The target is RNA 2',3'-cyclic phosphodiesterase from Pseudomonadota.

Target sequence: MTRRLFIAIPVPEDISERLLMLEAEVAGASWRLPEHFHLTLRFIGDVDGAFARDIDHELGQIVAAPFEIALAGAGSFGGKEPSALWAGVDAPPDLARLASACERAVQRAGLPAEPRKYKPHVTLAYCNGTRDYDVANFLQDTSEFRTDRFWVDHFCMYSSRATKAGSRYVEEAVYPLVGTRAVP

Starting minibinder: MKYTVEEMKALFRALLEEAADMGYDPNSELVKAFRKALKELEEGKPPEDFEEIYEDLQRSLYNDGLR

Modelled complex:
């Protein structure tokens, strides 16, 4: 039996409430709920239980110190055919270092390298049939969005199950950040 | 067949969402393949080889080598 896995930082409840306030009337947008908000560090995909245990073991070896981030600004994917709206992330280099540590850990477990450049974001909505003009208005209206800083003191491995009502995420493991510096 | 039609639809909708989260071009051949499969399911035409199609497409999304 396989599970679809990803590695992410959860969004605190008070920050999730700030993200919910960004919801607007954008035709064709399907807005995410608080239980869906996360900051992805690494997508994994379908793996079996043995592979999942190897990944968990490697992630558990990561040593990194906690750091603060804020969510700031908004963006989109898809260009002329918008596919997603997201909140941006204002972070110290520690975030990119943690994402790199996760990448190295999953490669040690046997996954191939991620070919895409890491772009931290929190998805707010998926778009279907949304005009690029409506996205531009949303981005202009949300250009000054910024949350208070919040601590990142752990990250998680989640499984994702597709349901009729959308994806359900299950927290499979938690990895505290208690060290002094991420290993490069 | 191991999956109901509604389960098959949910799986392809999840792939479209994950592709959007990854920033895939909605006009890419991969995303077009996801949409074609979903459209056929919505029209009541489930493929005989659904599991093979799903595995091939999700592998393309997450890069070859994932299991």
């Amino acid at each position: 039996m396989t599970r679809r896995l990803f590695i992410a930082i959860p969004v605190p409840e008070d920050i999730s409430e700030r993200l919910l306030m960004l919801e607007a009337e954008v035709a064709g947008a399907s807005w995410r709920l608080p239980e869906h908000f996360h900051l992805t560090l690494r997508f994994i995909g379908d793996v079996d239980g043995a592979f999942a245990r190897d990944i968990d073991h490697e992630l558990g070896q990561i040593v990194a110190a906690p750091f603060e981030i804020a969510l700031a600004g908004a963006g989109s994917f898809g260009g002329k055919e918008p596919s997603a709206l997201w909140a941006g992330v204002d972070a110290p280099p520690d975030l990119a270092r943690l994402a790199s540590a996760c990448e190295r850990a999953v490669q040690r477990a046997g996954l191939p390298a991620e070919p895409r450049k890491y772009k931290p974001h929190v998805t707010l909505a998926y778009c279907n049939g949304t005009r690029d003009y409506d996205v531009a208005n949303f981005l202009q209206d949300t250009s000054e969005f910024r949350t208070d800083r919040f601590w990142v003191d752990h990250f998680c491995m989640y499984s994702s199950r597709a349901t009729k009502a959308g994806s359900r995420y299950v927290e499979e493991a938690v990895y505290p950040l208690v060290g002094t510096r991420a290993v490069p | 067949m191991k999956y109901t039609v509604e389960e098959m639809k949910a799986l392809f909708r999840a792939l479209l969402e994950e592709a959007a989260d990854m920033g895939y071009d909605p006009n890419s051949e991969l995303v077009k393949a996801f949409r074609k499969a979903l459209k056929e399911l919505e029209e009541g035409k489930p493929p005989e080889d659904f599991e093979e199609i799903y595995e091939d497409l999700q592998r393309s999304l997450y890069n070859d080598g994932l299991r």

All structures and binding outcomes here are computed, and none has been tested by experiment.

Round 1, A14M/E17L, ranks worse than the starting design. In the binder's first helix, Met14 rests against target Arg4 and Ala162, which alanine only grazed, and Leu17 keeps the packing that glutamate made on target Tyr126. Binder Ala10 loses target Thr163, while binder Gln58 gains a hydrogen bond to target Arg4. More hydrophobic bulk may not suit this partly polar patch, but neither replacement can be blamed alone.

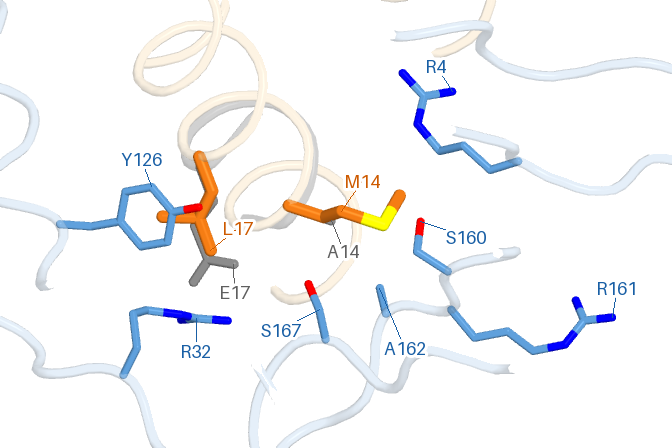
A14M/E17L near target Arg4, Tyr126 and Ala162, with old side chains gray, new ones orange and target residues blue. In every panel, a dashed line is a polar contact in that particular model; the discussion ignores those that don't recur across predictions.

Round 2 tries D21E/Y54F and ranks far lower, with no reliable placement of the binder. In the starting design, Asp21 of the first helix packs against target Phe43 and Tyr126 and hydrogen-bonds to Thr123 and Tyr126, whereas Tyr54 of the third helix hardly reaches the target. Glutamate may be too long for that network, though losing the tyrosine hydroxyl could also matter.

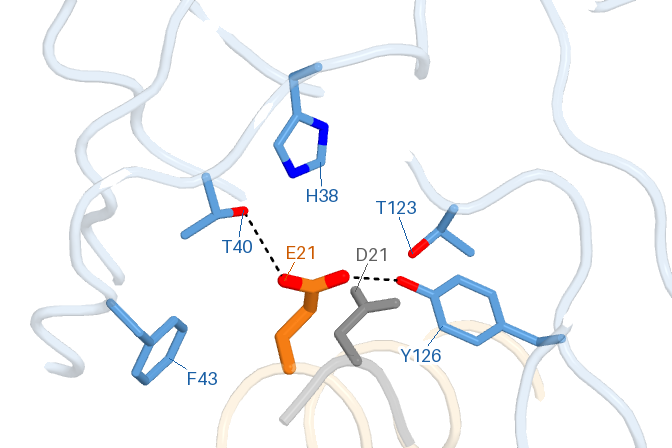
D21E among target Phe43, Thr123 and Tyr126.

In round 3, A14Q is predicted to boost binding greatly, and this design becomes the incumbent. Glutamine hydrogen-bonds to target Ser160 and lies against Ala162, apparently bridging a gap that alanine leaves. Nearby, binder Glu17 gains a hydrogen bond to target Ser167, and binder Glu18 settles against target Arg4. The methionine tried earlier has similar reach but no amide to offer the serine.

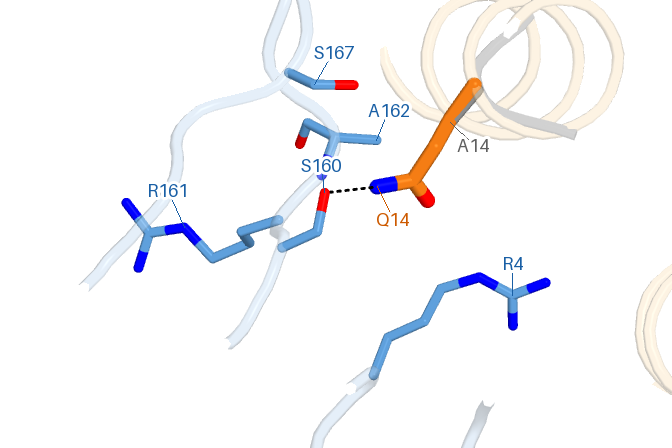
A14Q beside target Ser160, Ala162 and Ser167.

With E17L/R67G in round 4, predicted affinity falls sharply. No dependable complex emerges, so the new contacts are unknown. Leucine cannot make the hydrogen bond from binder Glu17 to target Ser167, and the binder's terminal Arg67 has no steady contact to lose. Suspicion therefore falls on E17L, although it is accompanied by another replacement here, as in round 1.

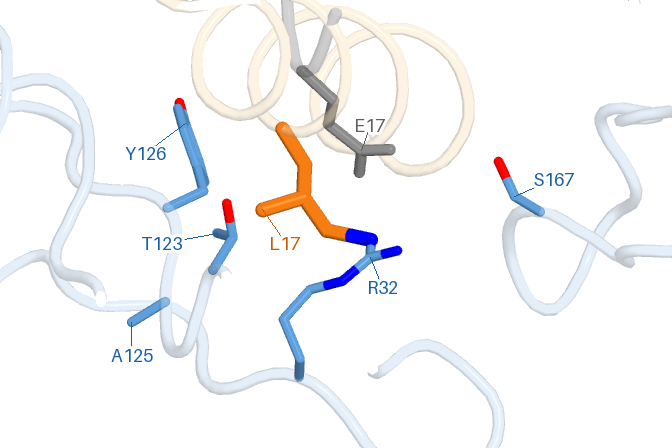
E17L with target Arg32, Tyr126 and Ser167.

Round 5, E18K, is predicted to be strongly deleterious. Glu18 in the binder's first helix forms a salt bridge with target Arg4, and with lysine there the binder finds no convincing bound position. The likely cause is that the charge reversal turns attraction into repulsion.

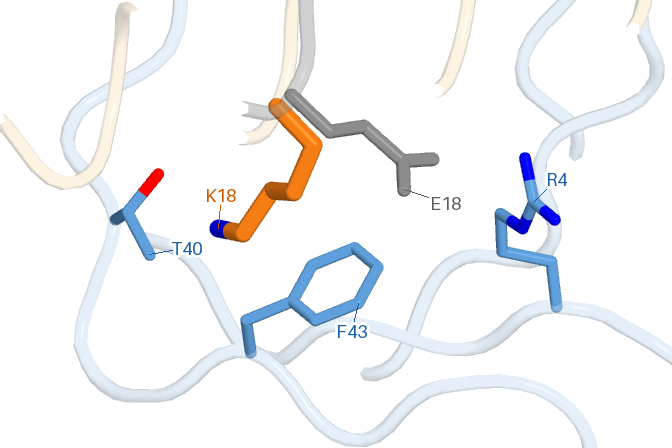
E18K near target Arg4, Thr40 and Phe43.

Round 6 pairs Q14A/M22R and ranks far worse. Alanine gives up the hydrogen bond to target Ser160. At the end of the binder's first helix, Met22 lies against target Phe43 and Arg116. Arginine keeps the Phe43 contact and adds a salt bridge to target Glu114, but brings positive charge close to Arg116. Either replacement could account for the drop.

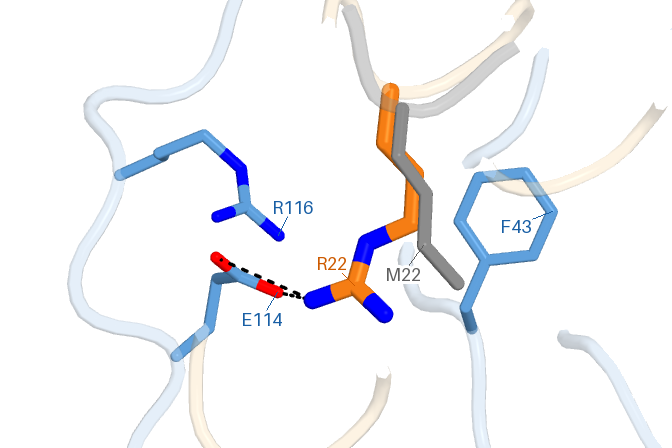
M22R among target Phe43, Glu114 and Arg116.

L11F/E17D, in round 7, is predicted to diminish binding. Phe11 in the binder's first helix meets target Ala162 more fully than leucine does. The shorter Asp17 still packs against target Tyr126 but loses the hydrogen bond to target Ser167, which binder Gln14 picks up. Binder Asp21 also loses its packing on target Phe43. Length may matter as well as charge at position 17, but the phenylalanine could share the blame.

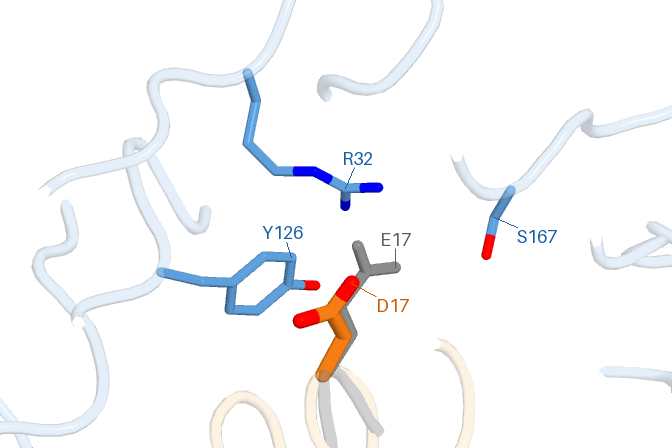
E17D beside target Arg32, Tyr126 and Ser167.

Round 8 introduces G23A/L66S, which ranks higher, and both replacements pass into the incumbent. In the loop after the binder's first helix, Gly23 only skims target Phe77, whereas alanine packs against it. Binder position 66 makes no lasting contact as leucine or serine. A methyl group meeting an aromatic side chain is the more plausible source of the gain, though it is not tested alone. The gain comes even though binder Asp21 loses a backbone hydrogen bond with target His121.

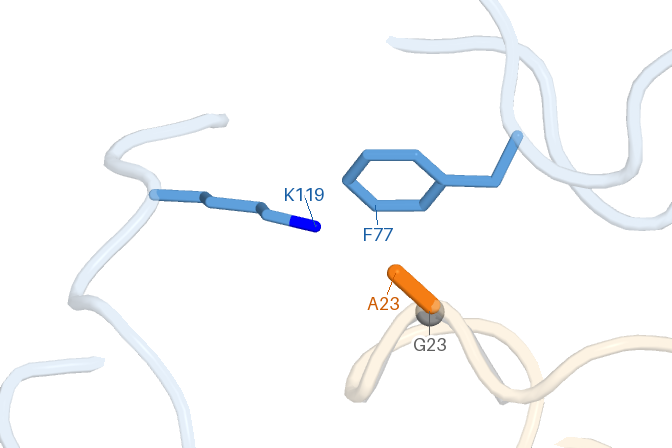
G23A near target Phe77 and Lys119.

In round 9, Q14A/A23G ranks far below the incumbent. These reversions remove the hydrogen bond to target Ser160 and loosen the packing on target Ala162 and Phe77. A new hydrogen bond from binder Gln58 to target Asp46 evidently does not compensate.

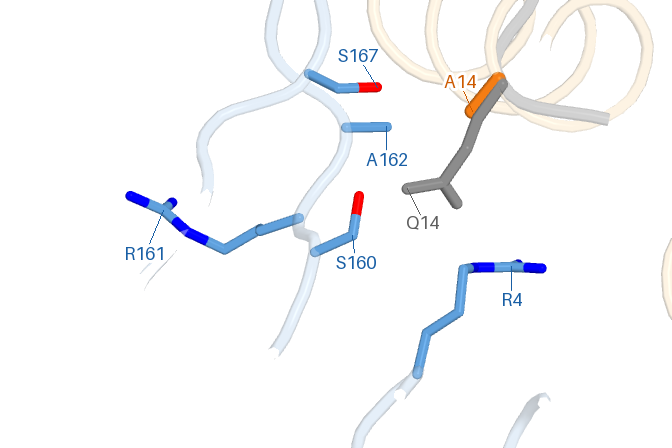
Q14A with target Ser160, Ala162 and Ser167.

Round 10, D64G/G65A, is predicted to be neutral, and the incumbent stays. In the binder's tail, position 64 gains a glancing contact with target Arg116 while position 65 loses one with target Pro115. Neither seems to bear much of the interface.

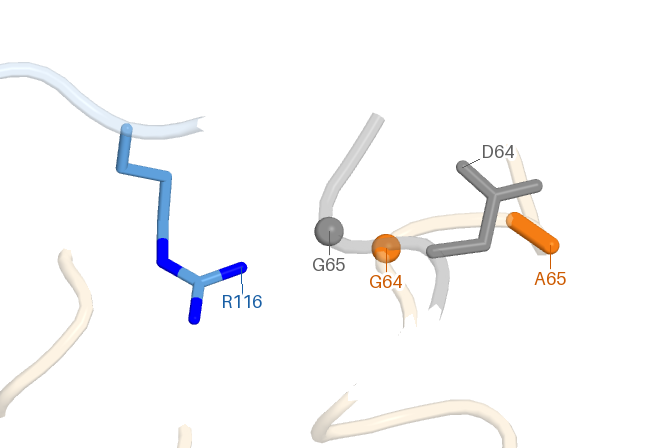
D64G/G65A near target Arg116, with the old binder overlaid on the new pose.

Round 11 tests Q14A alone, and predicted affinity falls steeply. Alanine again forfeits the hydrogen bond to target Ser160 and most of the contact with Ala162. Binder Gln58 also trades its hydrogen bond to target Arg4 for packing on Asp46. Together with round 3, this isolates the value of Gln14. It also means that Q14A could explain rounds 6 and 9 by itself, leaving the cost of M22R and A23G uncertain.

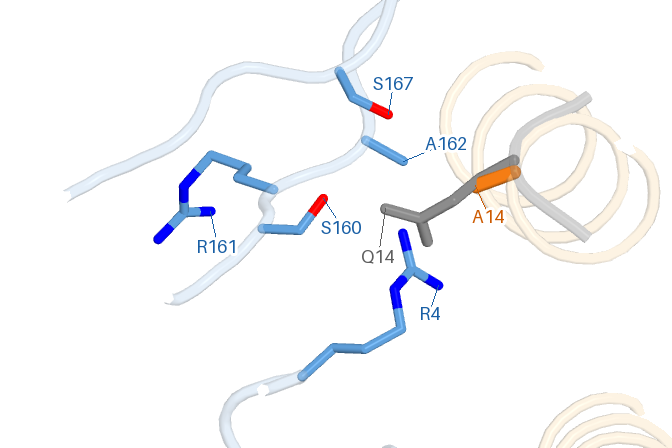
Q14A facing target Arg4, Ser160 and Ala162.

Q58D ranks about level with the incumbent in round 12 and is not kept. Gln58 in the binder's third helix hydrogen-bonds to target Arg4. Aspartate makes this a salt bridge but also sits near target Asp46, so attraction and repulsion may roughly cancel.

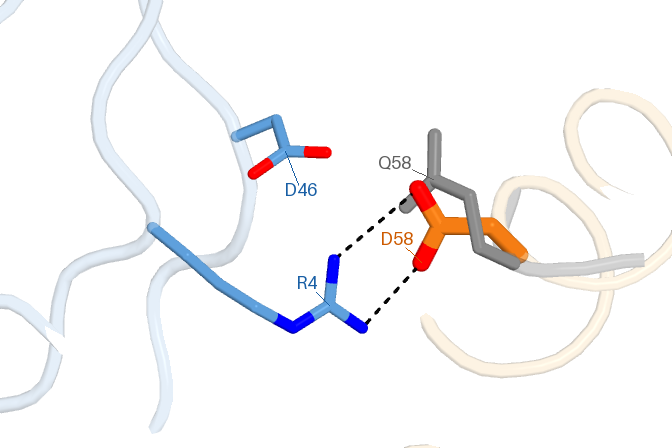
Q58D with target Arg4 and Asp46.

Round 13 makes P26S/E55R, which is predicted to diminish binding greatly. Binder Pro26 nestles against target loop residues Gly78 and Glu81, and serine holds neither contact. In the third helix, Arg55 removes the like-charge pairing of Glu55 with target Asp46 but finds no steady partner. The binder shifts, and its Asp21 leaves target Tyr126 and hydrogen-bonds to His38. Proline's packing and rigidity may help seat the binder, but the two replacements are not separated.

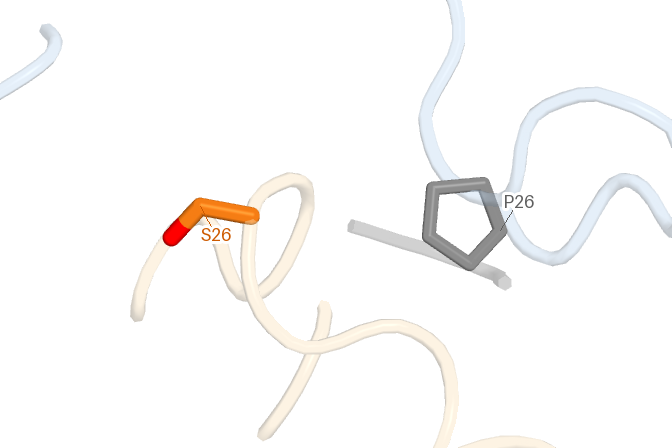
P26S, with the old binder overlaid on the new pose and no target residue near enough to draw.

In round 14, G65A alone leaves predicted affinity essentially unchanged, so the incumbent stands. Both glycine and alanine merely brush target Pro115, consistent with a tail at the margin of the site.

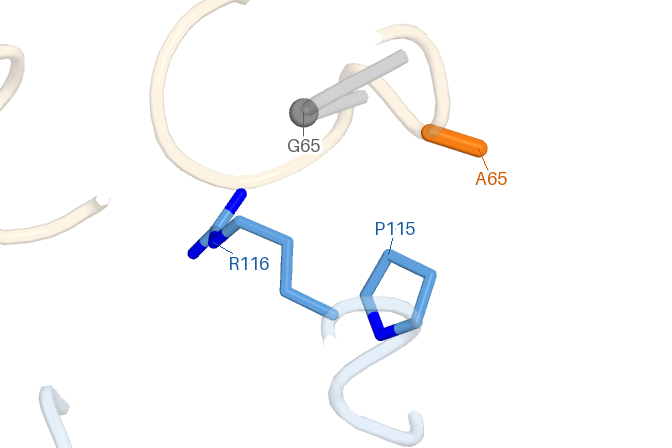
G65A near target Pro115 and Arg116.

Round 15, N27K, ranks much lower. Binder loop residue Asn27 makes only faint contact with target Glu81, whereas lysine packs against it, though without a salt bridge. Bringing opposite charges together would ordinarily look helpful, and the contacts do not explain the result.

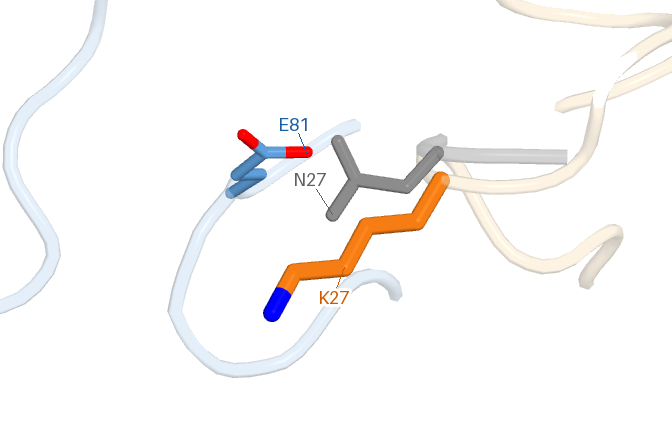
N27K beside target Glu81.

Round 16 tries A20E/L61I and ranks worse. In the binder's first helix, Glu20 packs against target Ser83 and Tyr126, as alanine does. Binder Leu61 scarcely meets the target, while isoleucine there gains a backbone hydrogen bond to target Arg116. Elsewhere, binder Pro26 loses target Glu81. A larger, charged residue at position 20 may disturb the neighboring loop, but the effect cannot be assigned to it alone.

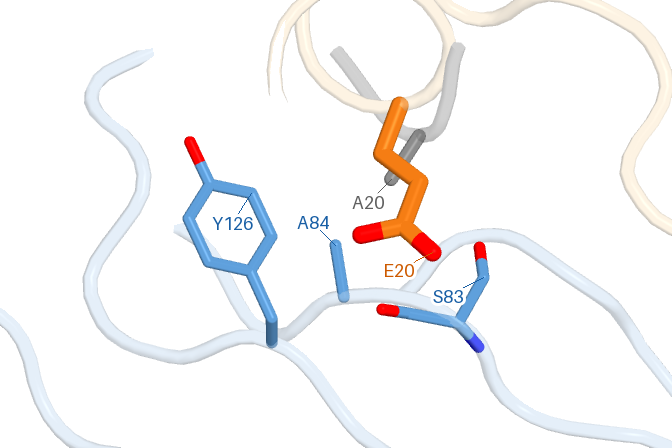
A20E among target Ser83, Ala84 and Tyr126.

The best design is the incumbent from round 8, which carries A14Q/G23A/L66S and ranks far better than the start, with a confidently modeled interface.

Final sequence: MKYTVEEMKALFRQLLEEAADMAYDPNSELVKAFRKALKELEEGKPPEDFEEIYEDLQRSLYNDGSR

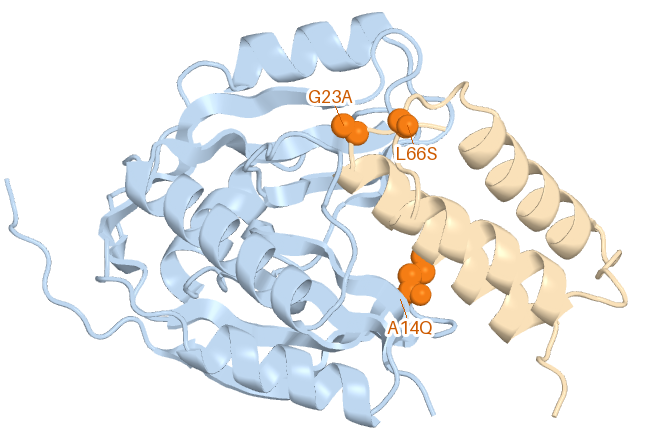
The final complex, with the target pale blue, the binder pale orange and the A14Q/G23A/L66S side chains as orange spheres.

The predictions favor a binder whose first helix presents polar side chains of suitable length to the target's strands. The clearest preferences are glutamine at 14, reaching target Ser160, and glutamate at 18, pairing with target Arg4. Paired replacements also suggest keeping binder Glu17 for target Ser167 and Tyr126, and binder Asp21 for target Thr123 and Tyr126. Nonpolar packing surrounds these, with less direct support: binder Ala20 on target Ser83 and Tyr126, Met22 on target Phe43 and Arg116, Ala23 on target Phe77, and Pro26 on target Gly78 and Glu81. In the binder's third helix, position 58 accepts glutamine or aspartate, and Tyr62, never varied, covers target Arg4 and Phe43 through Gly45. Tail positions 64 to 66 tolerate the small residues tried.

The predictions argue against alanine at 14 and lysine at 18 or 27, and more tentatively against leucine or aspartate at 17, glutamate at 20 or 21, and serine at 26. A new salt bridge deserves caution where the target holds opposite charges close together, as at Arg4 and Asp46.